Design review of an antibody Fv against aphid zinc finger protein 425-like

Target, zinc finger protein 425-like from Aphidinae: MMYWKLFKLEESCKQDPAICPNMCGRRYVGVARKSHLKRHLFYECGVPRQFECSLCLKQFKQKVHLKGHLLSKHSIIE

Starting Fv: VH: EVQLVESGGNLVQPGGSLRLSCEVSGFTVSSSSMSWVRQAPGQGLEWLSIIDSDGKIFYAESVKDRFTISRPDSKNTLYLQMNSLRAEDTGTYFCARSPGSFNLYMDVWGQGTTVTVSS VL: DIQMTQSPSSLSASVGDRVTITCQASQDVSRFLNWYQQKPGKAPKLLIYGASRLHTGVSSKFSGSGSGTHFTLTISSLQPEDIATYYCQQDFYMPLSFGGGTKVEIK

Computed backbone of the complex, before any changes:
């Protein structure tokens, strides 16, 4: 029997920023990142998987919407 | 649209082998955690195995060393290789998706494929 | 491993009744308790996750509550389309585990 929630929280926090293991697009930085990610995972996360702009962190439900955003807002062609 | 379709269920003798497939559409199979769950006739649900979105694999003790879960990168398909089958492995086998590697509630299920192990 | 005990194992109720099903975990599973509905001959369908959060597209007649070791699923007004077996499942620990199910019928 394995404490799955602790295992996943600690795996994510090996990095800075710690990235939500549900891939919802949330990330947390610094010395408090474990406590902030834990709060997110236990009480807040339920957001479906998203495509995220790495420049402004705006999230989109489809990859084509992210591509259009990158072109229109950041002048990036992908 | 997200969809899971199991196949490969059949009648098989005790000691035999069978490979189940779960074809995935509407998402990439490696981007989610995927489970196999079975249900014996008239009985409840029994979780069997998972491959999480990071590729970590776990098995229920009842099937460990006999069953192997896999998802080859080239096929967008989840598999369950079942060896050394026993009468108690008879049932309907479902594949199911969880939204990530932390939350393992199963938000999408296939229709199931039926395995019968008998002489 | 975590044992999930559902009660009752079966029930009959009248159309319009409020129905409550319970699930008890052998150890603290925090809020990580999920509920599924399985109609005869069909695959299970997620109703509630995280003890009380309604899955997208699920009727608000279903509600969940509890934390730790004791959880409930409530059907506010039972209708013929609610005839099904209901399962709880914990995802706090590996291995995952389901309860034994509660079969709901109309009398």
């Amino acid at each position: 029997m394995m404490y799955w929630k602790l295992f996943k929280l600690e795996e994510s926090c090996k990095q800075d920023p710690a990235i939500c293991p549900n891939m919802c697009g949330r990330r947390y930085v610094g010395v408090a990142r474990k406590s902030h990610l834990k709060r997110h995972l236990f009480y807040e996360c339920g957001v479906p998987r998203q495509f995220e702009c790495s420049l402004c962190l705006k999230q989109f439900k489809q990859k084509v919407h992210l591509k259009g955003h990158l072109l229109s807002k950041h002048s990036i062609i992908e | 649209e997200v969809q899971l379709v199991e196949s490969g269920g059949n009648l098989v003798q005790p000691g035999g082998s069978l490979r189940l497939s779960c074809e995935v559409s509407g998402f990439t199979v490696s981007s989610s955690s995927m489970s196999w769950v079975r249900q014996a006739p008239g009985q409840g649900l029994e979780w069997l195995s998972i491959i999480d979105s990071d590729g970590k694999i776990f098995y229920a003790e009842s099937v460990k060393d006999r069953f192997t879960i896999s998802r080859p990168d080239s096929k967008n398909t989840l598999y369950l290789q079942m060896n050394s089958l026993r009468a108690e492995d008879t049932g309907t086998y479902f594949c199911a998706r969880s939204p990530g590697s932390f939350n393992l509630y199963m938000d999408v299920w296939g229709q199931g494929t039926t395995v019968t192990v008998s002489s | 491993d975590i044992q999930m005990t559902q009660s009752p194992s079966s029930l009959s109720a009248s159309v319009g009744d409020r129905v409550t099903i319970t699930c008890q975990a052998s150890q603290d599973v925090s809020r990580f308790l999920n509920w599924y509905q399985q109609k005869p001959g069909k695959a299970p369908k997620l109703l509630i996750y995280g003890a009380s959060r309604l899955h997208t597209g699920v009727s608000s007649k279903f509600s969940g509550s509890g934390s730790g070791t004791h959880f409930t699923l409530t059907i506010s007004s039972l209708q013929p389309e609610d005839i099904a077996t209901y399962y709880c499942q914990q995802d706090f620990y590996m291995p995952l585990s389901f309860g034994g199910g509660t079969k709901v019928e109309i009398k």

The site joined the target's N-terminal stretch, M1 to K8, with the P21–N22 loop and a patch around F42. The heavy chain (HC) reached into it with HC S101, HC F102 and HC N103, while the light chain (LC) lay along the N-terminus and against F42. Below, residues without a chain label belong to the target, and numbering is sequential along each chain.

All structures and binding changes came from computational predictions for each variant, not from measurement. Each step mutated the incumbent, the best design so far.

Step 1 combined HC D54L, HC S101F and LC Y49I, and came out behind in the prediction. The HC mutations removed side chains that had formed a salt bridge with K8 and a hydrogen bond to the P21 backbone. No reliable complex emerged, so the new contacts were unknown.

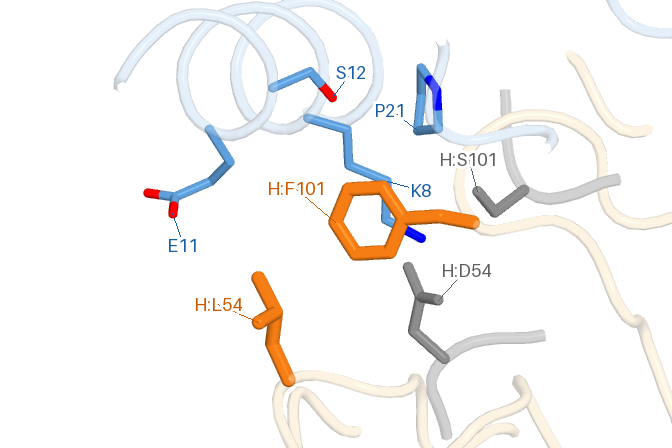
HC S101F and HC D54L, with old side chains gray, new ones orange, and target K8, E11, S12 and P21 blue. Dashes in these pictures mark polar contacts in a single prediction; only those that persist from model to model count as bonds in the text.

Step 2, HC S101E, HC L104V and LC Y93V, was computed to be favorable and became the incumbent. HC E101 kept the backbone bond with P21 and added a salt bridge to K8, a plausible source of the gain. HC V104 still rested against W4, while LC V93 met M2 instead of M1 and Y3. The Fv shifted, bringing HC N103 and HC Y105 onto V47.

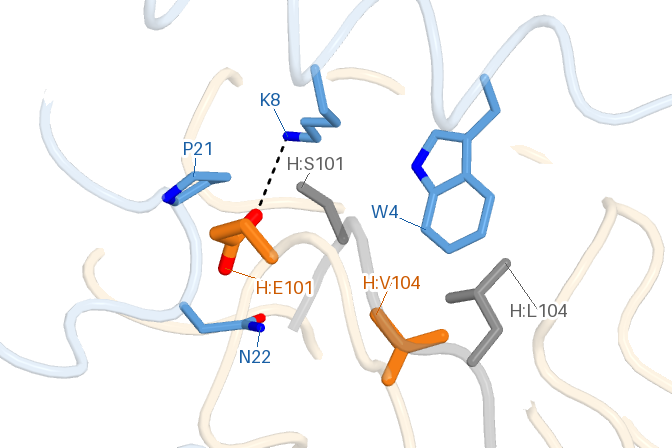
HC S101E and HC L104V with target W4, K8, P21 and N22.

Step 3 made HC E101P, LC R31I and LC F92L, and was predicted to be very damaging. Proline, lacking both charge and a backbone NH, lost the K8 salt bridge and the P21 hydrogen bond. LC I31 gave up the arginine's bonds to the F42 and C45 backbones. New backbone bonds from LC L92 to W4 and K5 apparently did not compensate.

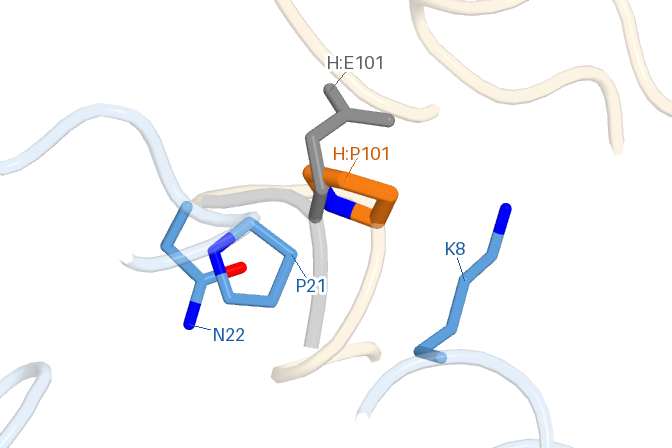
HC E101P with target K8, P21 and N22.

In step 4, HC P99Y, LC F32Q and LC V93L came out far behind in the prediction. The replaced residues had made largely nonpolar contacts: HC P99 with V47, LC F32 with K5 and F42, and LC V93 with M2. The variant could not be placed with confidence, leaving the cause open.

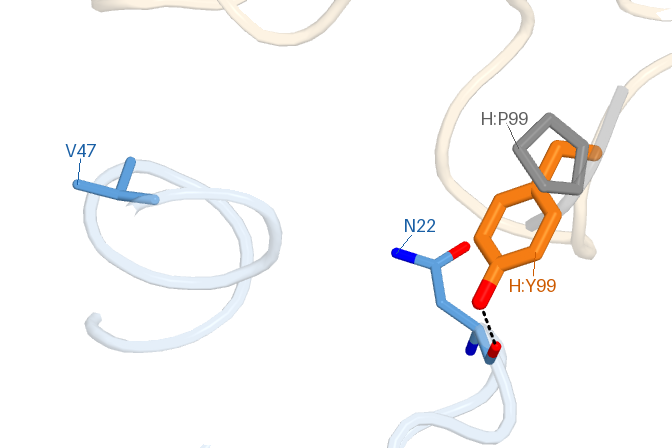
HC P99Y with target N22 and V47.

Step 5 introduced HC E101I, HC F102L and HC N103D, a set computed to be strongly unfavorable. Isoleucine still touched K8 but could not pair with its charge. HC L102 kept much of the phenylalanine's packing but no longer reached F42, and HC D103 held its bonds to N22 while leaving V47. The lost aromatic contact may have contributed.

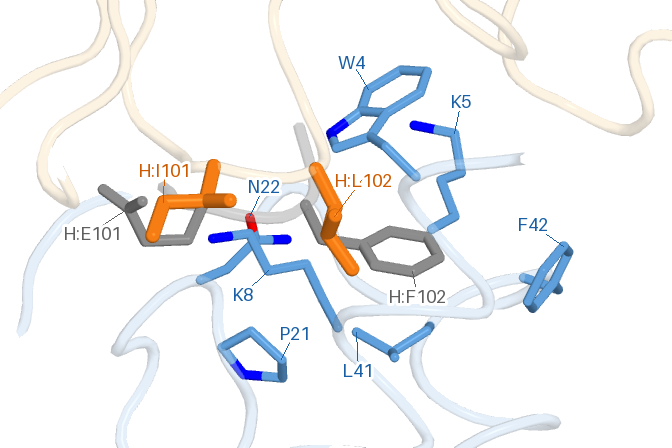
HC F102L and HC E101I with target K5, K8, P21, L41 and F42.

For step 6, HC E101P, LC F32A and LC F92L were predicted to be severely damaging. The acid facing K8 disappeared, as did the LC rings that had lain against K5. No dependable binding mode showed what took their place.

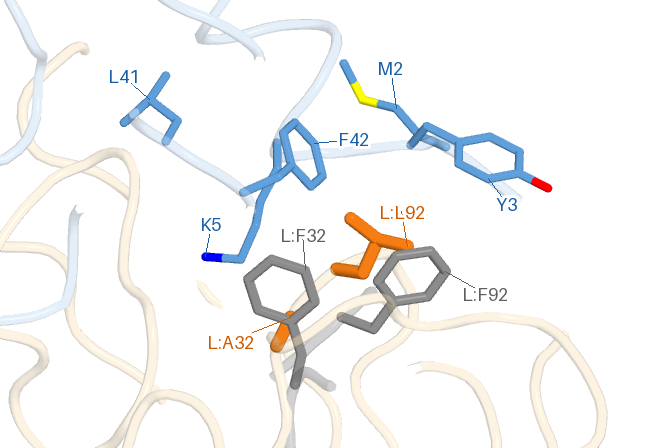
LC F92L and LC F32A with target Y3, K5 and F42.

Step 7, HC F102L, LC F32E and LC Y49T, fell far behind in the prediction. Both phenylalanines had contacted K5 and F42, and LC Y49 had bonded to the G46 backbone. Disruption of the aromatic cluster was a possible cause, though the modelled complex was too uncertain to show it.

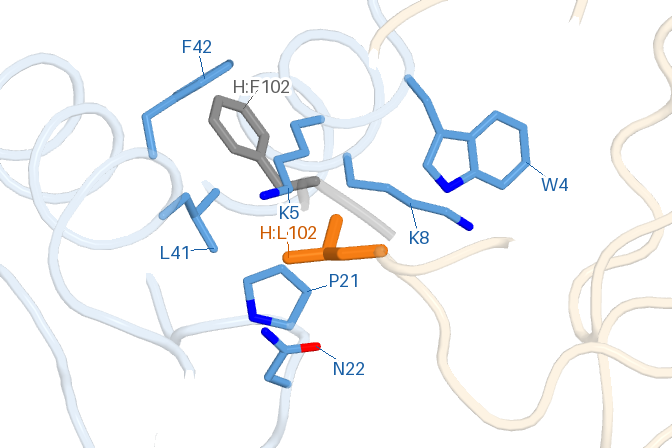
HC F102L with target K5, P21, L41 and F42.

Step 8 brought LC F32E, LC R53Y and LC D91E, and was computed to be highly unfavorable. Both glutamates formed salt bridges with K5, but LC E32 lost F42. LC Y53 exchanged a bond to the E44 backbone for contact with V47 and P48, and as the Fv moved, the HC N103 side chain lost its bond to N22. Extra charge pairing seemed a poor substitute.

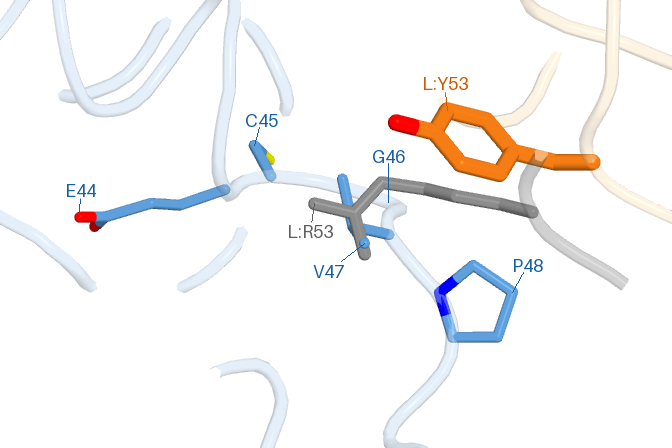
LC R53Y with target E44 through P48.

With HC G26E, HC E101D and LC Y49T, step 9 came out ahead in the prediction and became the incumbent. The shorter HC D101 lost the K8 salt bridge but kept the P21 backbone bond, packed against K8 and M23, and gained a backbone-mediated bond with W4. Neither HC E26 nor LC T49 made a consistent contact. The Fv shifted away from V47, bringing HC D52 and HC K56 onto W4, which may have mattered more than the salt bridge.

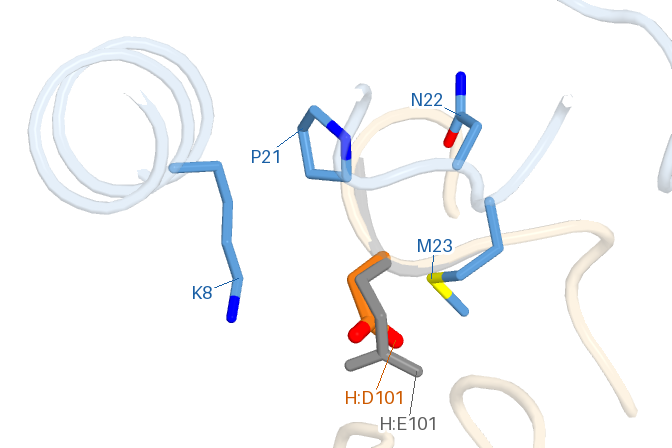
HC E101D with target K8, P21, N22 and M23.

Step 10 made HC S53L, HC N103G and LC V93I, and was predicted to be very damaging. Glycine removed the amide that had bonded to N22 and may have loosened the loop. HC S53 had only grazed M23, while LC V93 had lain against M1 and Y3. No trustworthy structure was available to separate these effects.

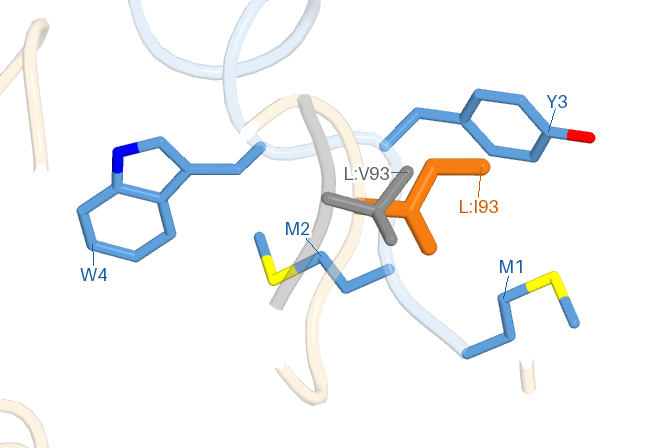
LC V93I with target M1 through W4.

In step 11, HC S31L, HC R97D and LC M94F were computed to be strongly unfavorable. LC F94 stayed against W4 but lost the backbone pairing with M2, and HC K56 and HC F58 also left M2. New salt bridges, including HC D97 to K61, apparently failed to offset this retreat from the N-terminus.

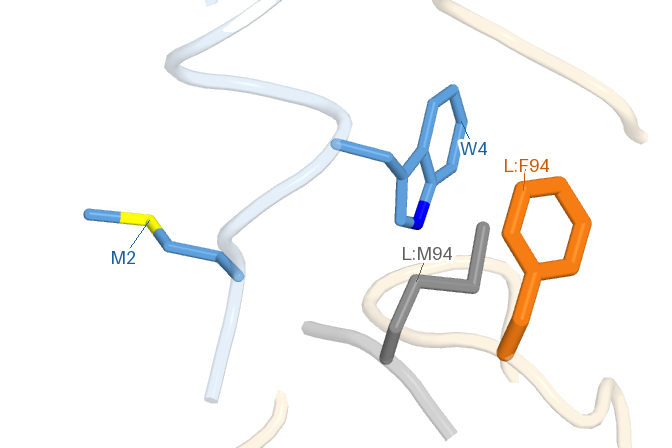
LC M94F with target M2 and W4.

Step 12, HC N103T, HC Y105H and LC F32L, came out behind in the prediction. Threonine kept the hydrogen bonds to N22 but not the packing, and HC H105 lost the tyrosine's bond to the G46 backbone. LC L32 still met K5 and F42, perhaps limiting the cost.

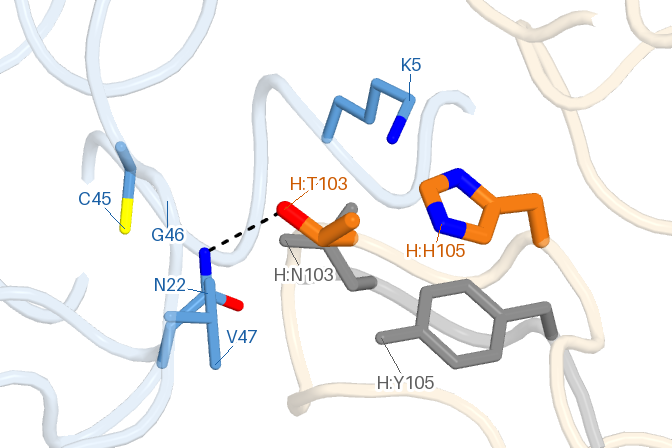
HC N103T and HC Y105H with target N22, C45, G46 and V47.

Step 13 combined HC F58I, HC N103H and LC R53Q, and was predicted to be severely damaging. Histidine bonded to the C45 backbone instead of N22, HC I58 only brushed M2, and LC Q53 lost an already faint contact. Releasing N22 was a plausible part of the penalty.

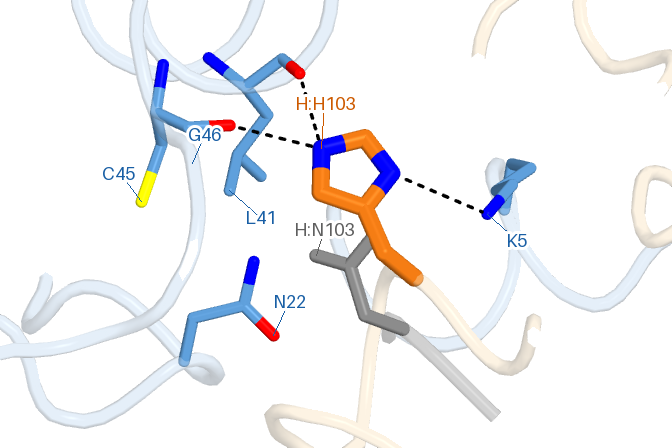
HC N103H with target K5, N22, L41, C45 and G46.

HC P99T, HC G100Q and HC N103T made up step 14, which finished far behind in the prediction. HC Q100 packed against N22 and M23 where glycine had hardly touched, and HC T103 kept only side-chain bonding to N22. The Fv shifted and HC D52 and HC K56 left W4, suggesting that the added bulk had displaced it.

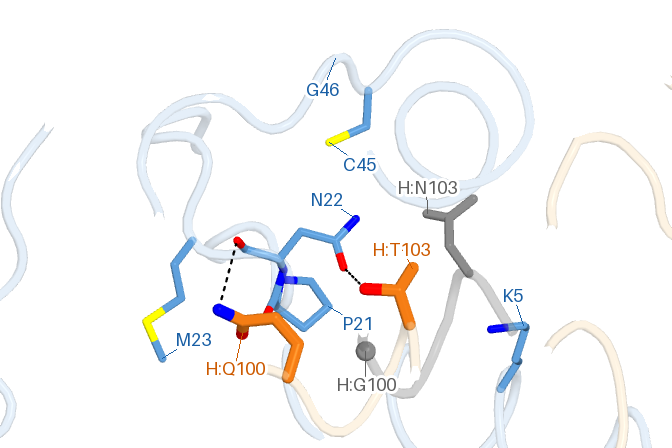
HC N103T and HC G100Q with target P21, N22 and M23.

Step 15 joined HC K56N to the reversions HC D101S and LC V93Y, and was computed to be highly unfavorable. The long lysine had stretched across M2, W4 and F7, packing that the short asparagine could not reproduce. The restored residues still contacted P21 and the N-terminus, so the lysine was a likely, though unisolated, loss.

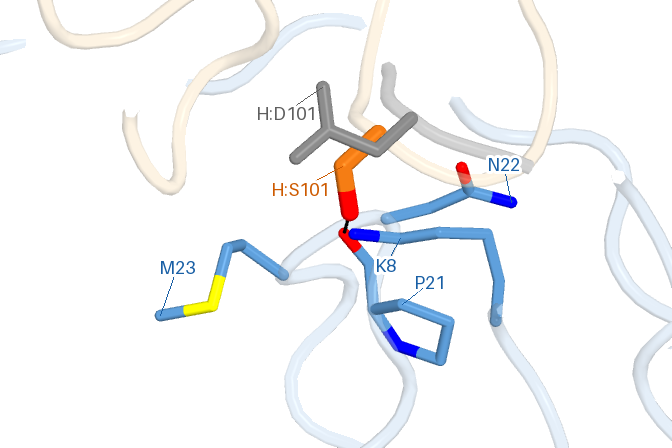
HC D101S with target K8, P21, N22 and M23.

In step 16, HC F27I, HC N103H and LC R53G were predicted to be very damaging. Histidine reached the L41 and C45 backbones and kept a backbone-mediated bond with N22, but lost asparagine's side-chain bond and packing there. The other positions had made little or no contact, again pointing toward HC N103.

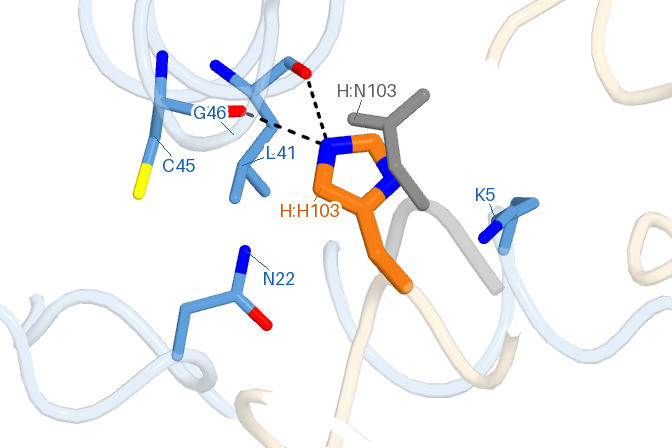
HC N103H with target N22, L41 and C45.

Step 17, HC D101M, HC V104I and LC F32W, was predicted to be advantageous and became the incumbent. Methionine packed against K8 and P21, suggesting that this position needed no charge. HC I104 reached W4, which valine had only skimmed. LC W32 kept K5 and F42 against a larger ring, while LC R31 gained a bond to the F42 backbone. Fuller packing was a reasonable explanation.

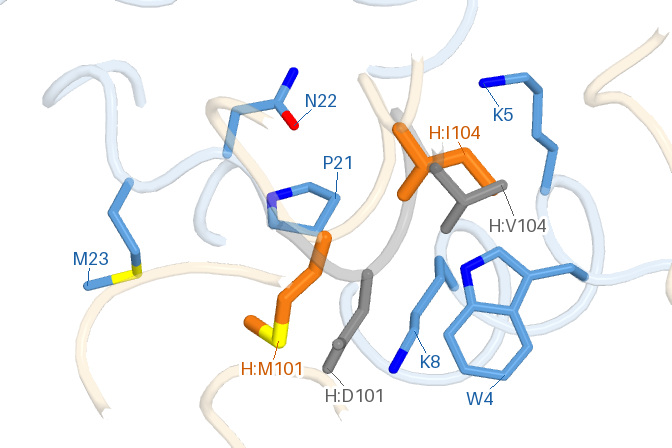
HC D101M and HC V104I with target W4, K8, P21 and N22.

The step 17 design was the best overall, far ahead of the start in the prediction and with a confidently modelled interface. Relative to the start, it carried HC G26E, HC S101M, HC L104I, LC F32W, LC Y49T and LC Y93V.

Final Fv: VH: EVQLVESGGNLVQPGGSLRLSCEVSEFTVSSSSMSWVRQAPGQGLEWLSIIDSDGKIFYAESVKDRFTISRPDSKNTLYLQMNSLRAEDTGTYFCARSPGMFNIYMDVWGQGTTVTVSS VL: DIQMTQSPSSLSASVGDRVTITCQASQDVSRWLNWYQQKPGKAPKLLITGASRLHTGVSSKFSGSGSGTHFTLTISSLQPEDIATYYCQQDFVMPLSFGGGTKVEIK

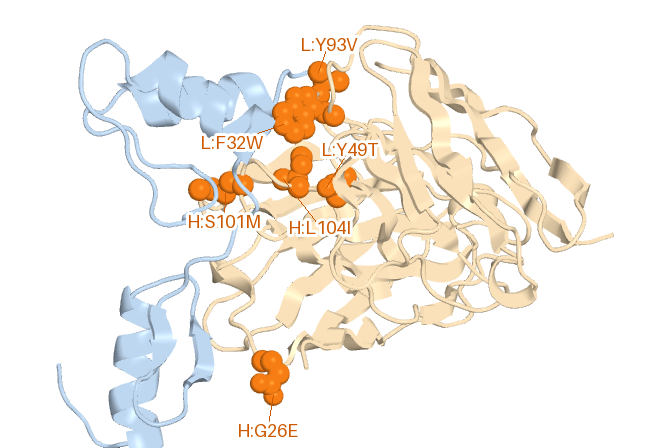
The final complex, with the target pale blue, the binder pale orange and side chains differing from the start as orange spheres.

Because mutations always came in groups, preferences at single positions remained inferences. The predictions favored aromatic rings at HC 102 and LC 32 against K5 and F42, and asparagine at HC 103 against N22. Along the target's N-terminus they favored the long HC K56, an aliphatic residue at HC 104 beside W4, and LC F92, LC V93 and LC M94 for packing and backbone pairing. HC D52 and LC D91 supplied the final salt bridges to K8 and K5. At HC 101, glutamate, aspartate and methionine each appeared in a gain, whereas proline, isoleucine and phenylalanine appeared only in losses. The predictions disfavored replacing HC N103, stripping out the aromatic rings, adding bulk at HC 100, and gaining salt bridges at the expense of contact with M2 or F42.